# Shaping a minibinder against EthD

A phenylalanine sits on a helix of the target, ethyl tert-butyl ether degradation protein EthD from Nectriaceae, in a site that mixes hydrophobic side chains with serines and lysines.

Target sequence: MPANTTILYPKLRDDAWFDLDYYVSKHMALVADKWAPFGLLNWQVLKFVADDGHEPEYSIGAFCTWESLEGAKEAISSPESKIIFQDIVNFSSIKPLHMMATIEGGASVGQ

Starting 68-residue minibinder: SEEEKEILKELKEEAKKIETEEEFEKFVDKAFEILKEEFGGNPNPGIFDVIFDANLDLKKKEKERAKQ

Predicted starting complex, target first:
């Protein structure tokens, strides 16, 4: 049963920083390389936008789709993930929130 | 669980003693073995938070040493 992992980085405060170019070009390439064998299907990185001048509570999100929840759990706890989690300080001064989910629906609209 | 909280507390104290990249890498190896043996191989946010905090602290220590 396909699954999702969702990662959210809080909005930047004070002297906190986040390197989006590194995240998209370097970190997510590493993630795809290490996690593809565990059933990672795709990933998207979203930059959340202000609405009517109000900054969102989260600035960046990463949304990954997996063949199964079991594969995602196995990947994240595997030795292959050591380098992934060690890489976070190279692009972020802040810790993300991490959530796992089952996909309960979806469709393409149109065509 | 209370047992998992005690393990995390102990890891946090060990992390404060890390001074080199080699010590940090060994700490990460230990954390993943604990994840496998004590947490049943299930992802645990607390272990990953400890790893991040340890890595950030090491970077700060390295930066301070470079200012001499």

All structures and changes in binding here are computed predictions, not measurements. Each mutant is made from the incumbent, the best binder so far, and compared with it.

## 1. Phe24His + Phe32Tyr + Pro43Leu

Problem: What comes of more polar rings on helix 2 and a leucine in the following loop?

Solution: The mutant is computed to be unfavorable. His24 loses the packing on target Gln86, and binder Gly41 loses its backbone hydrogen bond to target Ser77. New bonds from Tyr32 to the target backbone at Ile76 and Ser78 apparently cannot compensate.

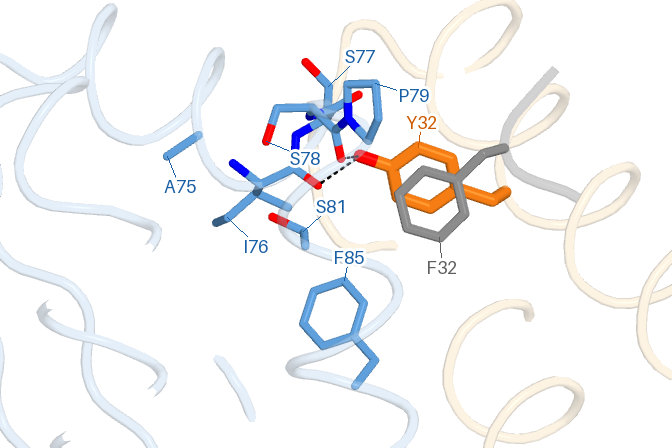
Phe32Tyr, old side chain gray and new orange, with target Ile76, Ser78 and Phe85 in blue. Dashes in these pictures mark polar contacts in a single prediction; the text counts only contacts that most of the models share.

## 2. Phe32Ser

Problem: What happens with a small polar residue here?

Solution: The change is computed to be unfavorable. Phe32 lies against target Ser77, Ser78, Ser81 and Lys82, whereas serine only grazes that patch, probably leaving it underfilled.

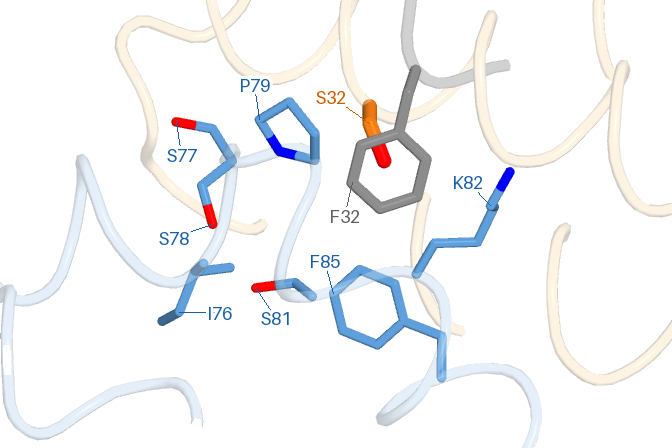
Phe32Ser beside target Ser77, Ser78, Ser81 and Lys82.

## 3. Phe48Leu + Phe52Tyr + Asn55His

Problem: How do these three mutations on helix 3 fare?

Solution: They are computed to be roughly neutral, so the incumbent stays. Leu48 trades target Ile76 for His98, Tyr52 hydrogen-bonds to the target backbone at Ser92 and Ser93, and His55 retains the bond to the backbone of target Gln86. Losses elsewhere, including binder Gly41's hydrogen bond, may cancel the gains.

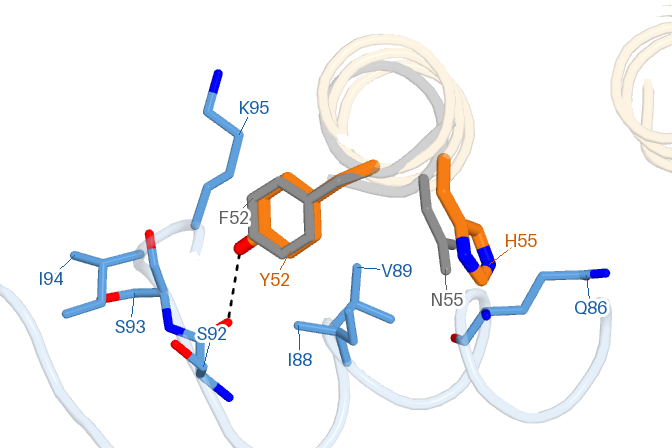
Phe52Tyr + Asn55His near target Gln86, Ser92 and Ser93.

## 4. Phe52Arg + Lys59Tyr

Problem: What if a ring and a positive charge change places on helix 3?

Solution: The pair is computed to be strongly unfavorable, with no reliable binding pose. Phe52 had packed on a target stretch including Ile88, Ile94 and Lys95, and Lys59 on target Val89. Arginine may repel Lys95, though neither mutation is isolated.

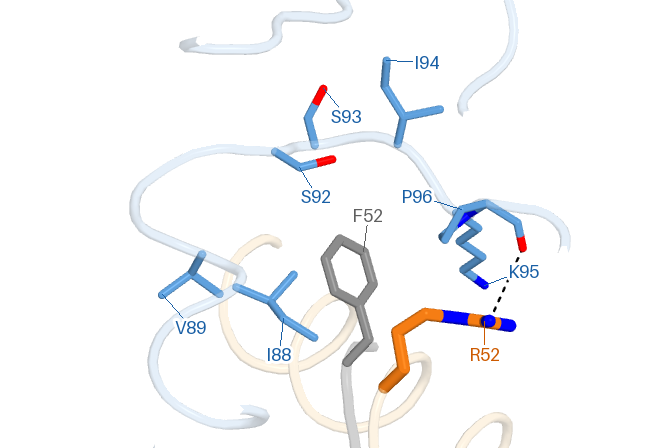
Phe52Arg among target Ile88, Ile94 and Lys95.

## 5. Phe24Tyr + Phe32Tyr + Lys59Phe

Problem: What do two hydroxyls and an extra ring do?

Solution: Together they are computed to be unfavorable. Tyr24 and Phe59 keep their predecessors' partners, target Gln86 and Val89, and Tyr32 bonds to the backbone of target Ile76. Binder Val28, Phe52 and Asp53 each lose some packing, suggesting a poorer overall fit.

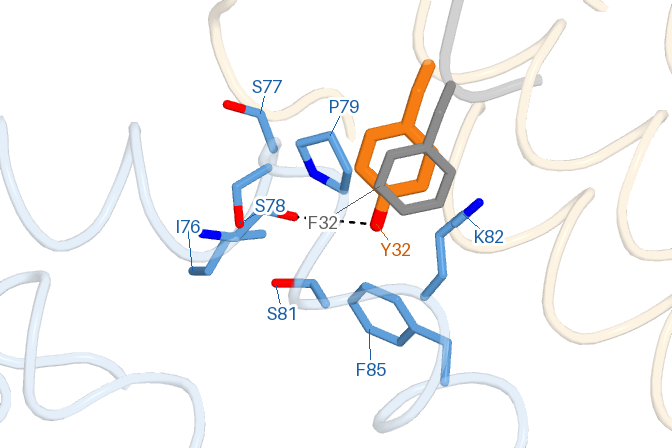
Phe32Tyr with target Ile76, Lys82 and Phe85.

## 6. Glu25Lys + Leu56Met

Problem: What follows from changing two residues at the interface's margin?

Solution: This mutant is computed to be favorable and becomes the incumbent. Met56 packs on target Val89 and Ser93, which leucine hardly reached. Lys25 brushes target Gln86, where glutamate had no lasting contact. Methionine's flexible reach is a plausible cause, but the charge reversal could also contribute.

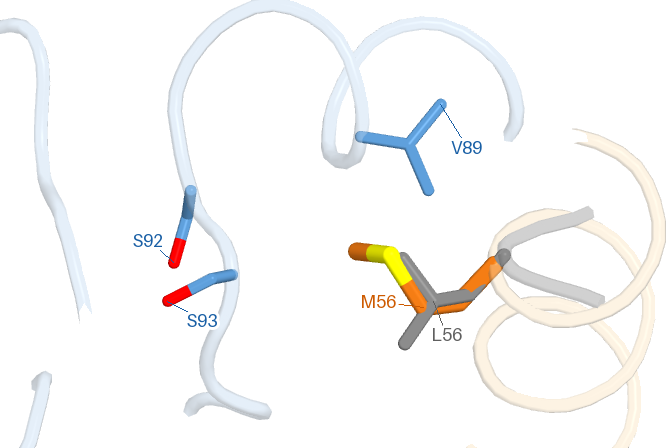
Leu56Met beside target Val89, Ser92 and Ser93.

## 7. Phe48Trp

Problem: How does position 48 respond to a larger ring?

Solution: Tryptophan is computed to be unfavorable. It keeps phenylalanine's packing on target Ile76 and Phe85 and adds His98, so the contacts do not explain the result.

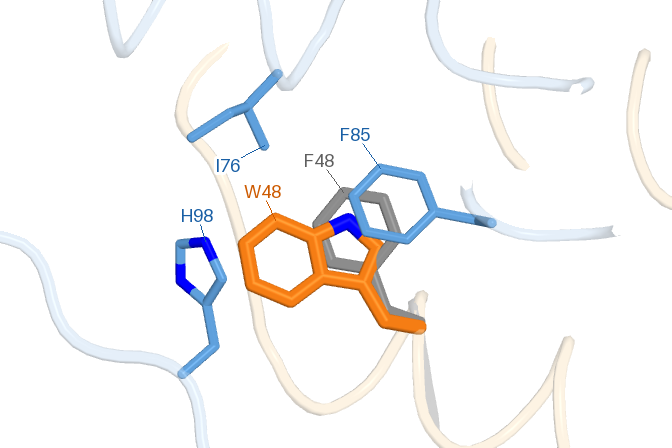
Phe48Trp with target Ile76, Phe85 and His98.

## 8. Phe24Tyr

Problem: What does this hydroxyl do alone?

Solution: It is computed to be unfavorable. Either ring rests on target Gln86, and the hydroxyl gains no hydrogen bond to the target. Binder Asp53 stops packing on target Lys95, but the connection is unclear.

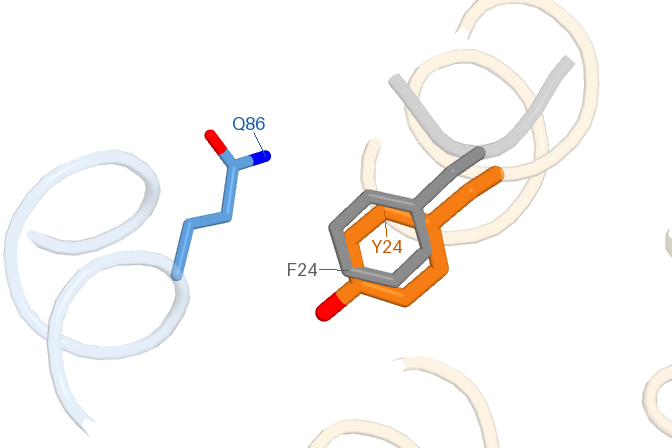
Phe24Tyr next to target Gln86.

## 9. Lys25His + Val28Ser + Phe48Met

Problem: What results from these changes across both contacting helices?

Solution: The combination is computed to be strongly unfavorable. His25 hydrogen-bonds to target Gln86, but Ser28 loses valine's contact with that residue, and Met48 lets go of target Ile76. Binder Phe32 also leaves target Ser77 and Ser78. Lost packing probably outweighs the new bond.

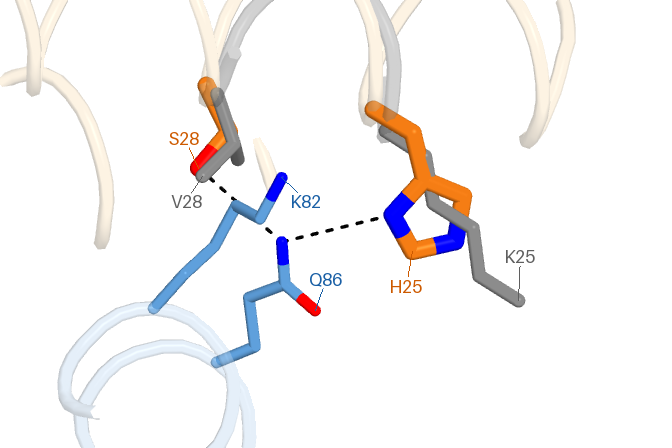
Lys25His + Val28Ser near target Lys82 and Gln86.

## 10. Phe32Ala + Asp49Trp + Met56Phe

Problem: What if aromatic bulk moves from helix 2 to helix 3?

Solution: The move is computed to be strongly unfavorable, and no dependable complex emerges. Alanine removes the ring that lay between target Ser77 and Lys82, while the new rings might crowd target Lys95 and Val89, the old partners of Asp49 and Met56. Their separate effects are unknown.

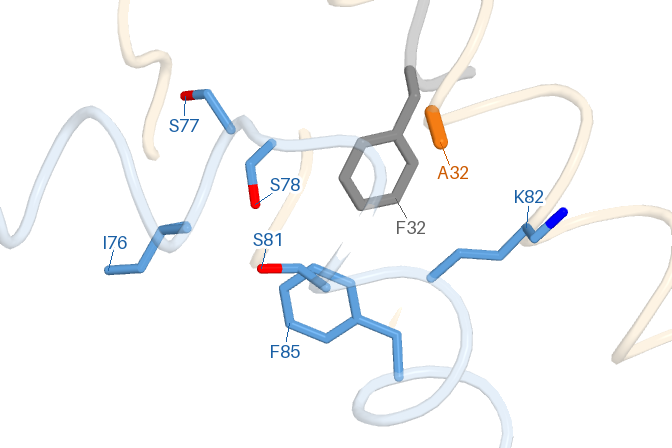
Phe32Ala beside target Ser77, Ser81 and Lys82.

## 11. Met56Gln

Problem: How does a polar side chain of similar length compare?

Solution: Glutamine is computed to be unfavorable. It bonds to the backbone of target Ser93 but gives up methionine's packing on Val89 and Ser93, suggesting that nonpolar contact is worth more here.

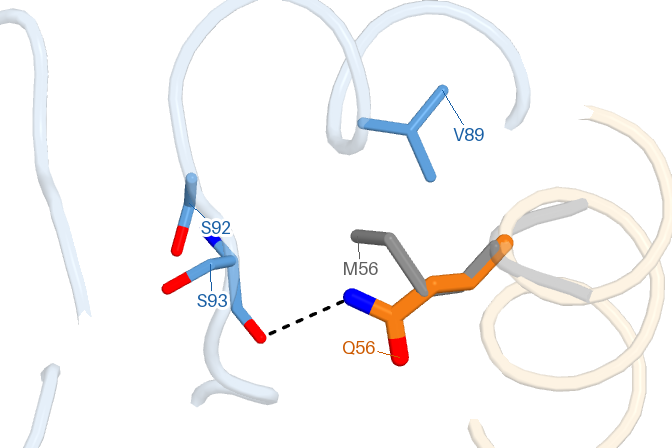
Met56Gln with target Val89 and Ser93.

## 12. Phe52Asp

Problem: What happens when a short acid replaces this ring?

Solution: The mutation is computed to be strongly favorable, giving a new incumbent. Phe52 lay on target Ile88, Val89, Ile94 and Lys95; Asp52 instead packs on target Pro96 and hydrogen-bonds to His98. The binder shifts, bringing its Glu21 and Phe24 onto target Val89. Target Gln86 gains a bond from the binder's Lys25 backbone and loses the one from Asn55. The histidine bond, the nearby positive charge of Lys95 and the new seating may all help.

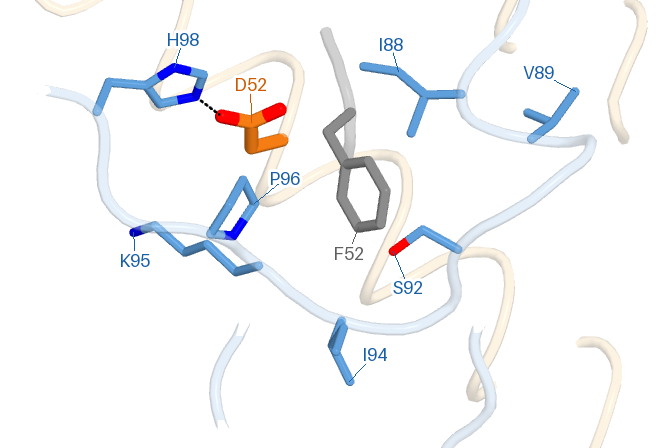
Phe52Asp near target Lys95, Pro96 and His98.

## 13. Val28Asn + Asn44Glu + Met56Ser

Problem: What if two hydrophobic residues turn polar and the loop gains an acid?

Solution: This set is computed to be strongly unfavorable. The binder moves, Asn28 merely skims target Ser77 where valine packed on Lys82 and Gln86, and Ser56 loses methionine's contact with target Lys95. Binder position 44 has no stable target partner either way, so lost packing is the likelier cause.

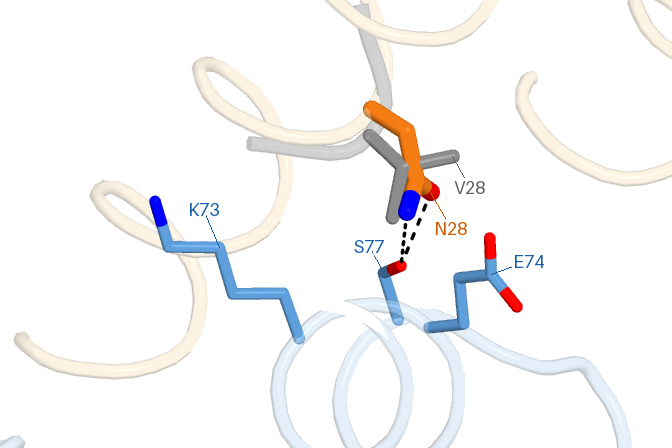
Val28Asn near target Lys73, Glu74 and Ser77, with the old binder laid onto the new pose.

## 14. Asp29Leu + Asn55Arg

Problem: What is the effect of removing an acid and adding a base?

Solution: The result is computed to be strongly unfavorable, leaving the binder's placement uncertain. Leucine cannot reproduce Asp29's salt bridge to target Lys82 or its hydrogen bond to Gln86. Arginine may be too long where Asn55 nestled against target Ile88 and Val89 and bonded to the Ser92 backbone.

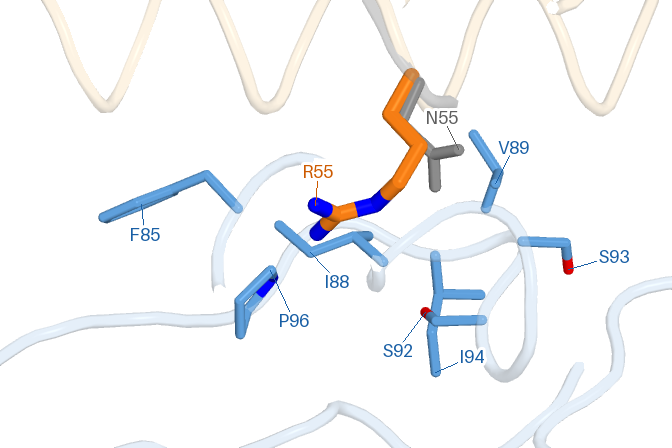
Asn55Arg laid onto the earlier design's pose, with target Ile88, Val89 and Ser92.

## 15. Glu21Val + Asn42Gln + Asp53Lys

Problem: How does a more positive binder with a longer loop amide fare?

Solution: It is computed to be favorable and takes over as incumbent. Val21 and Lys53 keep only glancing contact with target Val89 and Lys95, sacrificing Asp53's salt bridge, while Gln42 just reaches target Ser77. Binder Met56 gains packing on target Ile94, but the contacts offer no clear explanation.

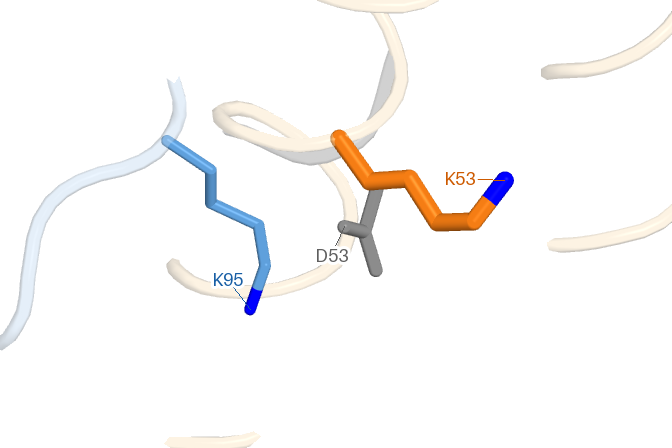
Asp53Lys beside target Lys95.

## 16. Asn55Trp

Problem: What does a large ring do in this amide's place?

Solution: Tryptophan is computed to be strongly unfavorable, with no trustworthy pose. It probably cannot fit against target Ile88 and Val89 while preserving asparagine's bond to the Ser92 backbone.

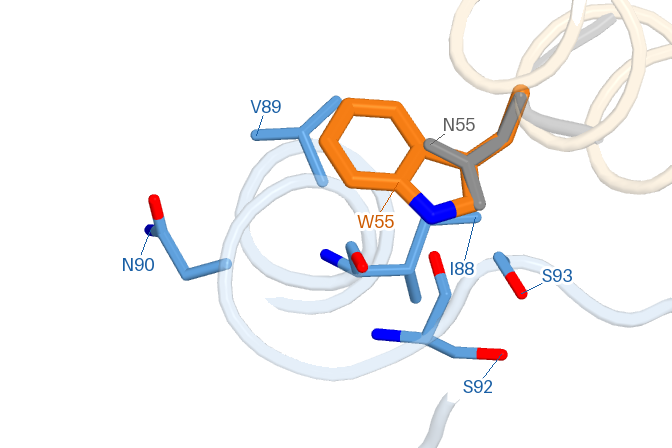
Asn55Trp laid onto the earlier design's pose, with target Ile88, Val89 and Ser92.

## What this target wants

The best design carries Glu21Val + Glu25Lys + Asn42Gln + Phe52Asp + Asp53Lys + Leu56Met. Its interface is confidently modelled, and its binding is computed to be far more favorable than the start's.

Final sequence: SEEEKEILKELKEEAKKIETVEEFKKFVDKAFEILKEEFGGQPNPGIFDVIDKANMDLKKKEKERAKQ

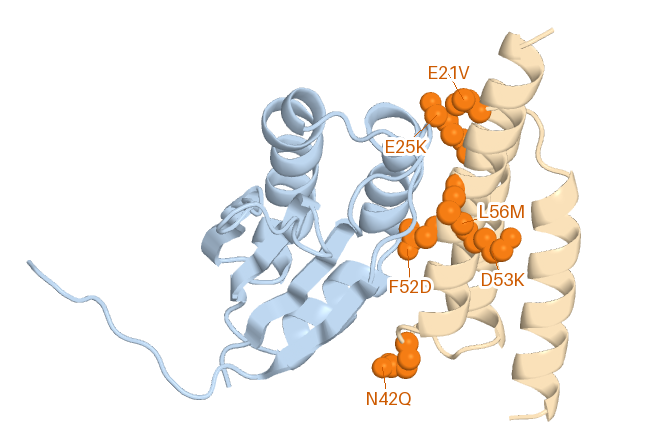
The final complex, target pale blue and binder pale orange, with side chains that differ from the start as orange spheres.

On binder helix 2, the predictions favor Phe24, Val28 and Phe32 for nonpolar packing along the target from Ser77 to Val89, with Asp29 bonding to target Gln86. Support for Val28 and Asp29 comes only from combined mutations.

On helix 3, they favor Phe48 against target Ile76 and Phe85, a short acid at 52 facing target His98, a compact hydrogen-bonding residue at 55, and methionine at 56 against target Ile94 and Lys95.

They disfavor shrinking binder Phe32, adding a hydroxyl at 24, placing tryptophan at 48 or 55, and making 56 polar. An added hydrogen bond often accompanies weaker predicted binding, and only at position 52 is an isolated swap from hydrophobic to polar computed to be favorable.